# Minibinder variants against a Bacteroidota nuclear pore complex subunit

Target, a protein annotated as a nuclear pore complex subunit from Bacteroidota, or possibly one domain of it: MEKFIKEATYRTPAVTCDAETGIIDIRGKSTPENTYSFYQPLTEWIIQYINAPQPETVMTIELEYVNTSSSKWLYSIFKELSKLNTDTTKLTITWNYSDEDIEEVGKDLGSMLNLTMIFVEIPE

Starting binder, 84 residues: SDEELADEVMREVKALAAEMAALPTDEARDAFVKRVRREGRGDAIASQYGFFLILYIPGPDQSEEEGEREAREAVLDFLRRLNQ

The site on the target was mostly helical. It included a stretch from Thr68 to Lys79 with Tyr36 nearby, the acidic Asp101, Glu104 and Asp108, and a nonpolar patch of Tyr75, Leu109 and Met112. The binder faced it with helices 2, 3 and 4 and their connecting loops.

All structures and binding effects here were computed, and none was measured. Each variant was built on the best design so far, called the reference, and compared with it. Changed residues are always the binder's.

## Phe78→Asn

Phe78, in helix 4, only grazed the target's Ser111. After the change, the binder was predicted to hold on about as tightly as the reference, which stayed in place. Asn78 brushed target Ser111 and Met112, and the ring seemed dispensable at this edge of the site.

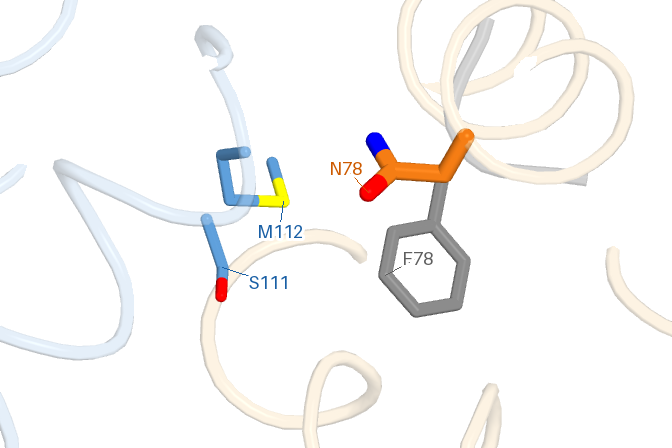
Phe78→Asn near target Ser111 and Met112, with the old side chain gray, the new one orange and target residues blue. The close-ups each come from a single predicted structure, whose polar contacts are dashed; the text follows the consensus of the predictions, so the two can differ.

## Phe51→Met

Phe51, in helix 3, lay against the target's Tyr75, Asp108, Leu109 and Met112. The modelled complex with methionine was tighter, and this variant became the reference. Met51 kept the nonpolar partners and no longer pressed on Asp108. A flexible, nonpolar chain may have settled into this patch more easily than the phenyl ring.

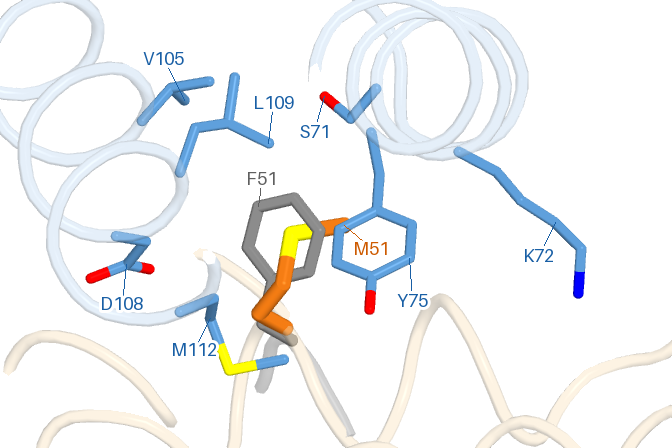
Phe51→Met among target Tyr75, Asp108, Leu109 and Met112.

## Arg38→Met/Gln62→Leu

Arg38, in helix 2, had no lasting target contact, while the loop residue Gln62 hydrogen-bonded to target Lys72. The prediction flagged a possible affinity loss, and the pair was dropped. Met38 also stayed clear of the target, Leu62 merely skimmed Lys72, and the binder's Glu70 lost its salt bridge to that lysine. Depriving Lys72 of polar partners was the likelier cause, though neither change was tried alone.

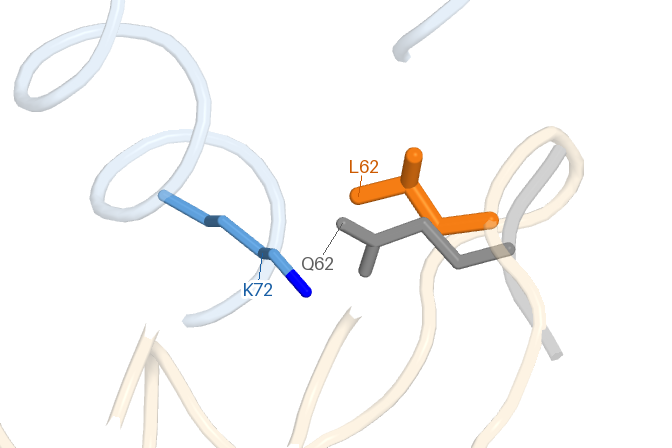
Gln62→Leu beside target Lys72.

## Arg81→Tyr

Arg81, in helix 4, hydrogen-bonded to the backbone of target Ser111 and Met112 and rested on Asn114. Tyrosine loosened the binder's predicted grip and was not kept. It packed against and hydrogen-bonded to Asn114, but the backbone bonds were gone. Arginine's long, hydrogen-donating side chain probably suited the carbonyls at the end of this target helix better.

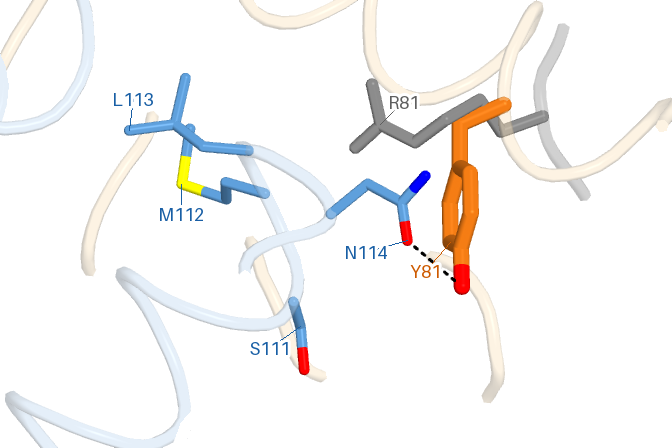
Arg81→Tyr near target Ser111, Met112 and Asn114.

## Glu70→Leu

Glu70, in helix 4, formed a salt bridge with target Lys72. With leucine there, the binder was expected to hold on more loosely, so glutamate stayed. Leu70 made only glancing contact with target Lys72 and Tyr75, and the binder's Met51 came away from Tyr75. Leaving the lysine without this countercharge was a plausible cause.

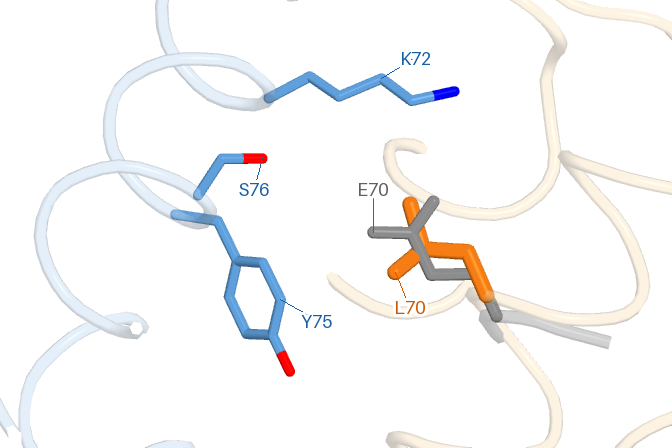
Glu70→Leu near target Lys72 and Tyr75.

## Arg37→Glu

Arg37, in helix 2, packed against target Val105 and Asp108 and formed a salt bridge with the latter. The complex bearing glutamate was predicted to be looser, and the change was discarded. Glu37 put a negative charge close to Asp108, presumably turning attraction into repulsion.

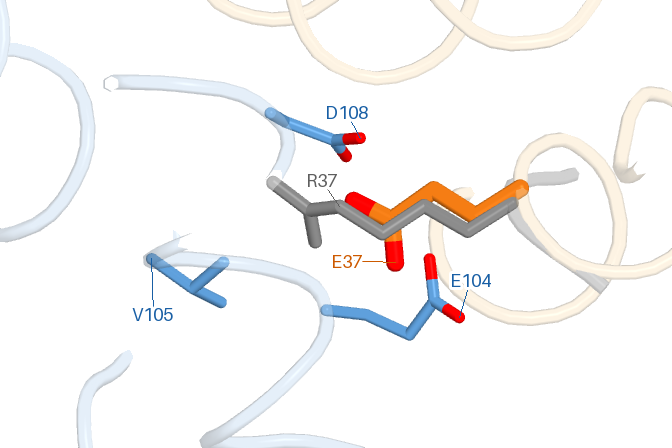
Arg37→Glu facing target Glu104, Val105 and Asp108.

## Phe78→Leu

Phe78 had just a light touch on target Ser111. Leucine drew a computed flag for possible affinity loss and was not retained. It made no stable target contact. So slight a difference in contacts did not explain why leucine fared worse than asparagine had.

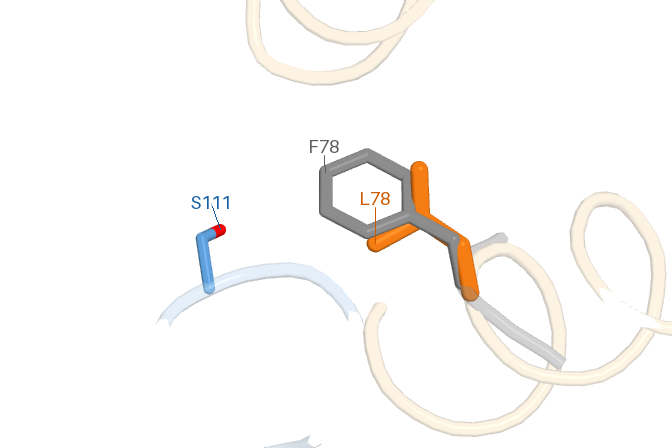
Phe78→Leu near target Ser111.

## Arg38→Asn/Ile57→Val

Arg38 had no regular partner on the target, and the loop residue Ile57 hydrogen-bonded to target Lys72 through the backbone. The modelled grip stayed much as it was, and so did the reference. Asn38 found no partner either, and Val57 kept the bond, as one would expect when the side chain takes no part. The binder's Ile54 added a backbone bond to Lys72 and its Arg37 reached target Glu104, without evident benefit.

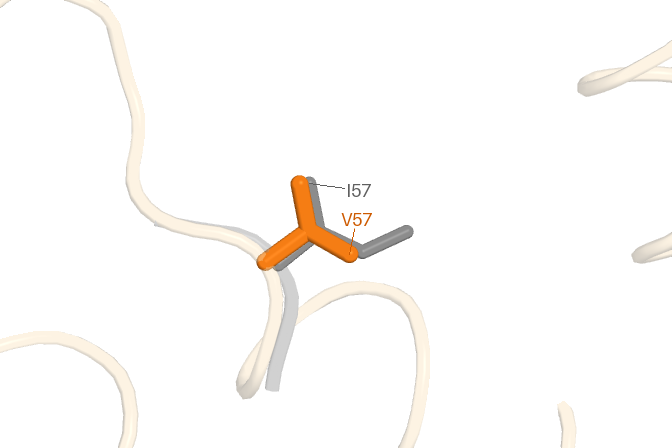
Ile57→Val, with no target residue near enough to be drawn.

## Lys34→Ala

Lys34, in helix 2, lay against target Asp101 and formed a salt bridge with it. After the change, the binder was predicted to hold on far more loosely, and lysine stayed. No reliable bound arrangement emerged, so new contacts could not be read. Alanine removed both the charge and the reach of the side chain, and either may have mattered.

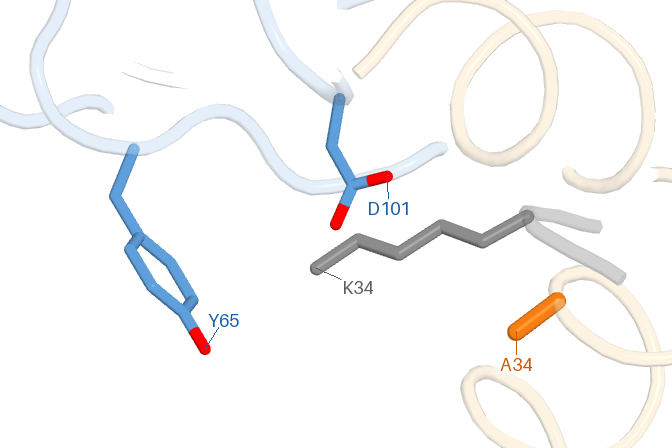
Lys34→Ala laid onto the earlier design's pose, near target Tyr65 and Asp101.

## Gln48→Arg/Ile54→Arg

In helix 3, Gln48 rested on target Met112, and Ile54 on target Thr68, Ser71 and Lys72. The computed complex was much looser, and the pair was rejected. Arg48 only brushed target Asp108, while Arg54 grazed the isoleucine's former partners and Val105. Binder helix 4 traded contacts, gaining a salt bridge from Asp77 to target Lys79, and binder Met51 left target Tyr75. Bulky positive side chains probably disturbed the close packing, though their effects could not be separated.

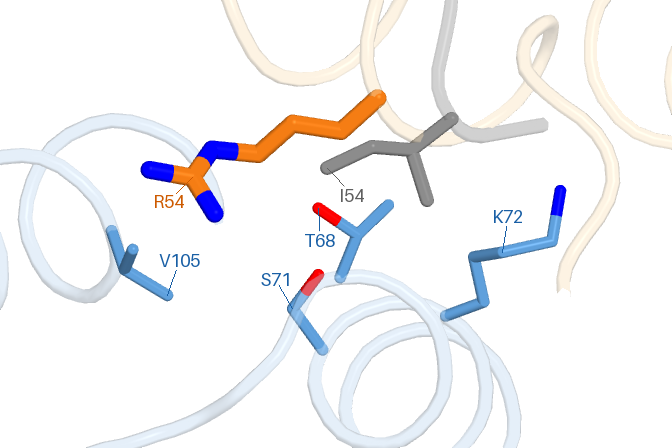
Ile54→Arg near target Thr68, Ser71, Lys72 and Val105.

## Gly59→Glu/Asp61→Tyr

In the loop after helix 3, Gly59 scarcely reached target Lys72, and Asp61 lay against target Tyr36. The prediction flagged a possible affinity gain, and this variant became the reference. Glu59 hydrogen-bonded to target Ser69 and packed against it and Lys72. Tyr61 kept the Tyr36 contact and added packing and a hydrogen bond with target Trp73. The larger side chains seemed to fill unused surface, but the credit belonged to the pair.

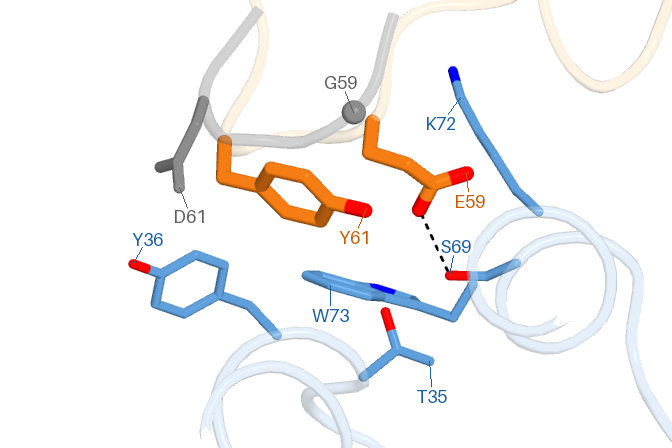
Gly59→Glu/Asp61→Tyr against target Tyr36, Ser69, Lys72 and Trp73.

## Arg37→Tyr/Glu59→Leu

Arg37 was salt-bridged to target Asp108, and Glu59 was hydrogen-bonded to target Ser69. The changes greatly loosened the predicted grip and were dropped. Tyr37 packed against target Glu104 and Asp108, with a hydrogen bond to Asp108 replacing the bridge. Leu59 lay on target Ser69, Lys72 and Trp73 but could not hydrogen-bond through its side chain. Binder Asp30 gained bonds to target Thr68, while binder Tyr61, Glu73 and Arg81 each lost a polar contact. The new contacts apparently could not replace the lost charges and bonds.

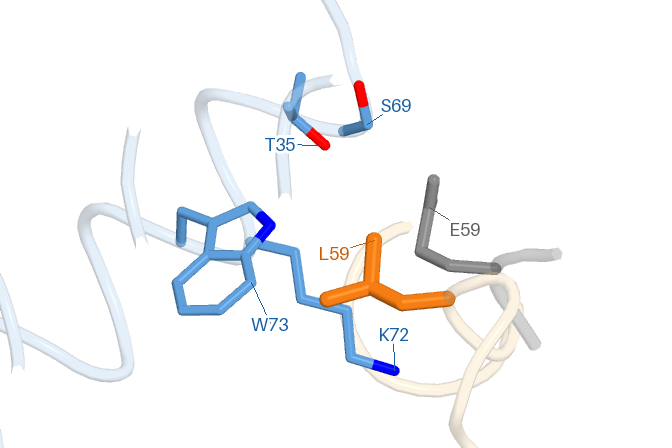
Glu59→Leu near target Ser69, Lys72 and Trp73.

## Arg37→His/Glu59→Gln

Arg37 paired with target Asp108, and Glu59 sat against target Ser69 and Lys72. After these changes, the binder was expected to hold on much more loosely, and neither was kept. His37 hydrogen-bonded to Asp108, and Gln59 kept the glutamate's packing while bonding to both the side chain and backbone of Ser69. With contacts so well preserved, the loss of charge at one or both positions was the likely explanation.

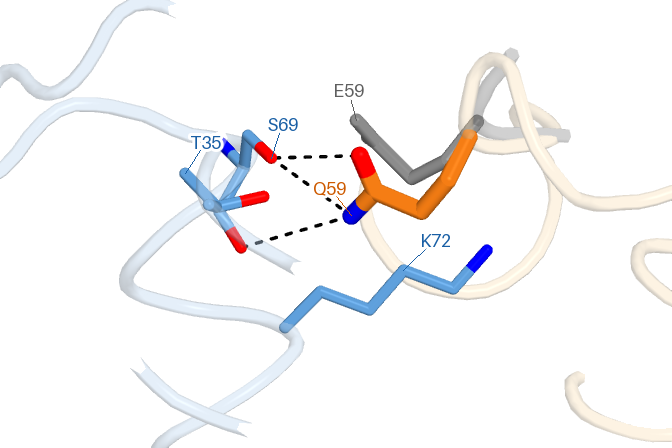
Glu59→Gln near target Ser69 and Lys72.

## Lys34→Asp/Arg41→Ser

Lys34 and the loop residue Arg41 formed salt bridges with target Asp101 and Glu104, respectively. The modelled complex was looser, so the reference stood. Asp34 still touched Asp101, now with a like charge, and Ser41 lost hold of the target. Poorer charge matching probably contributed. Yet the drop was smaller than with Lys34→Ala, so the lost bridge alone did not account for that earlier result.

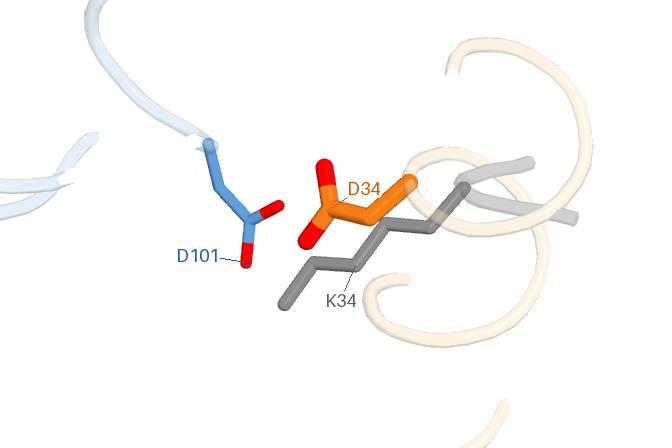
Lys34→Asp beside target Asp101.

## Ala46→Lys

Ala46, in helix 3, had no persistent contact with the target. The prediction flagged a possible large affinity loss, and alanine stayed. The variant could not be placed on the target with confidence, and the contacts offered no explanation. A long, charged side chain may have upset the binder's own packing.

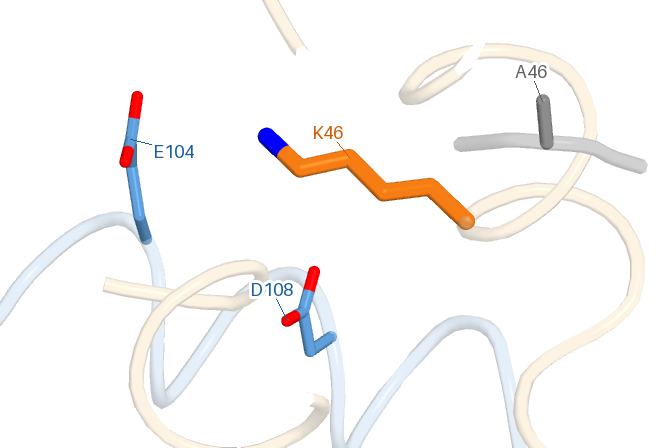
Ala46→Lys laid onto the earlier design's pose, with target Glu104 and Asp108.

## Gln62→Phe/Glu73→Tyr

Gln62 hydrogen-bonded to target Lys72, and Glu73, in helix 4, was salt-bridged to target Lys79. The changes loosened the computed grip sharply and were discarded. No dependable bound structure was obtained. Aromatic rings were probably poor replacements for the polar partners of these lysines, although either change could have dominated.

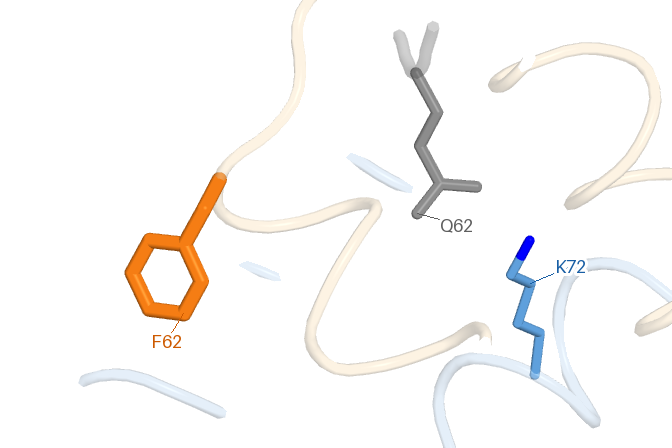
Gln62→Phe laid onto the earlier design's pose, beside target Lys72.

## Arg37→Gln/Tyr61→Phe

Arg37 bridged to target Asp108, while Tyr61 packed against target Tyr36 and Trp73 and hydrogen-bonded to the latter. With both changed, the binder was predicted to hold on more loosely, and the reference remained. Gln37 offered Asp108 only a hydrogen bond, and Phe61 kept the packing but lacked the bonding hydroxyl. Binder Arg38 gained a salt bridge to target Asp101, while binder Glu73 lost its own to target Lys79. The missing charge, the missing hydroxyl or both may have been responsible.

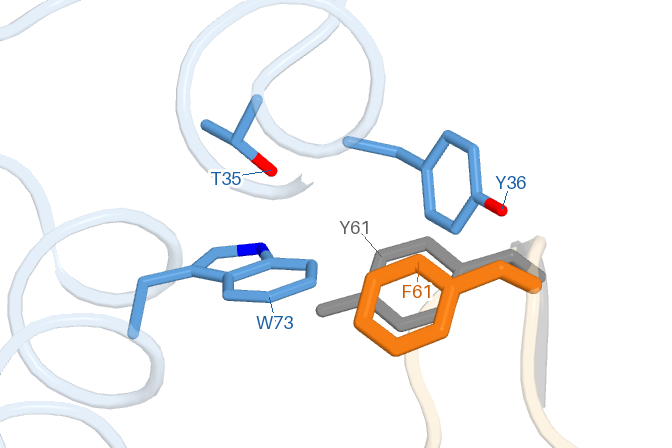
Tyr61→Phe against target Tyr36 and Trp73.

## Met51→Trp/Tyr61→Glu

Met51 sat on target Tyr75, Leu109 and Met112, and Tyr61 on target Tyr36 and Trp73. The predicted complex was about as tight as before, and the pair was not adopted. Trp51 extended its packing to target Ser71 and Asp108 and hydrogen-bonded to the backbone of target Val105. Glu61 kept only Tyr36, and the salt bridges of binder Arg37 and Glu73 disappeared. Gains and losses may have cancelled.

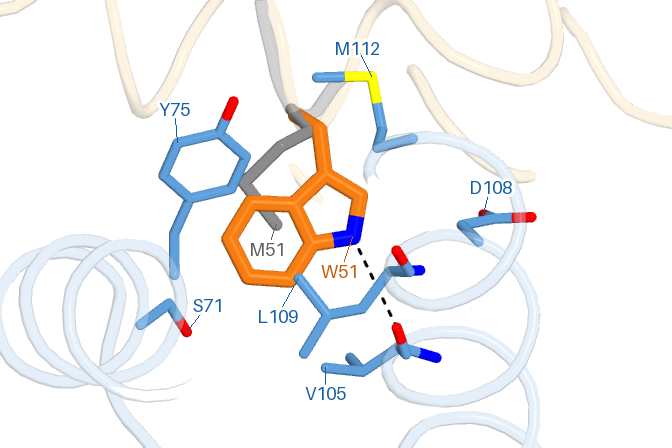
Met51→Trp among target Tyr75, Val105, Asp108, Leu109 and Met112.

## Met51→Glu/Arg81→Gln

Met51 occupied the target's nonpolar patch, while Arg81 bonded to the backbone of target Met112 and lay against Leu113 and Asn114. The prediction flagged a possible affinity loss, and both changes were dropped. Glu51 left target Tyr75 and Leu109 and brought its charge close to Asp108. Gln81 bonded to the backbone of target Ser111 and kept Asn114. An acid in a nonpolar patch beside another acid was a plausible cause, though the shorter, neutral Gln81 may have contributed.

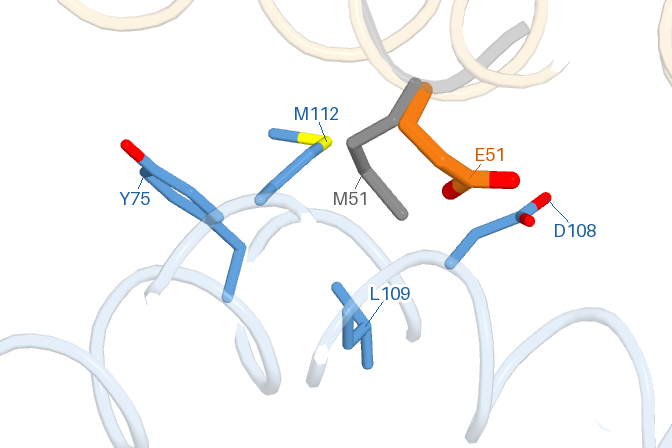
Met51→Glu near target Tyr75, Asp108, Leu109 and Met112.

## Final design

The best design carried Phe51→Met/Gly59→Glu/Asp61→Tyr. It was predicted to bind far better than the start, with a confidently modelled interface.

Final sequence: SDEELADEVMREVKALAAEMAALPTDEARDAFVKRVRREGRGDAIASQYGMFLILYIPEPYQSEEEGEREAREAVLDFLRRLNQ

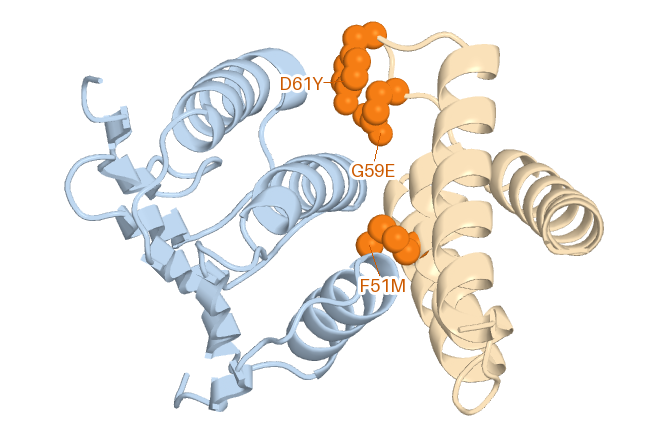
The whole final complex, with the target pale blue, the binder pale orange and the side chains that differ from the start as orange spheres.

## What this target wants from a binder

The predictions favored a nonpolar center surrounded by matched charges. Binder Met51 covered target Tyr75, Leu109 and Met112, flanked by binder Phe52, Ile54 and Leu55. Binder Lys34, Arg37 and Arg41 supplied positive charges for target Asp101, Asp108 and Glu104, and binder Arg81 donated a hydrogen bond to the backbone of target Met112.

Around target Lys72 and Lys79, the predictions favored acidic or polar side chains at binder positions 62, 70 and 73, although the Glu70 bridge was not evident in the final model. They also favored Glu59 with Tyr61, a pair that reached target Ser69, Tyr36 and Trp73.

They argued against acids facing the target's acids, nonpolar residues replacing the partners of its lysines, and neutral substitutes for binder Arg37, Glu59 or Arg81. Charges at binder positions 51 and 54 also fared poorly, though much of this evidence came from paired changes. Position 46 did better with alanine than with lysine, despite having no steady target contact.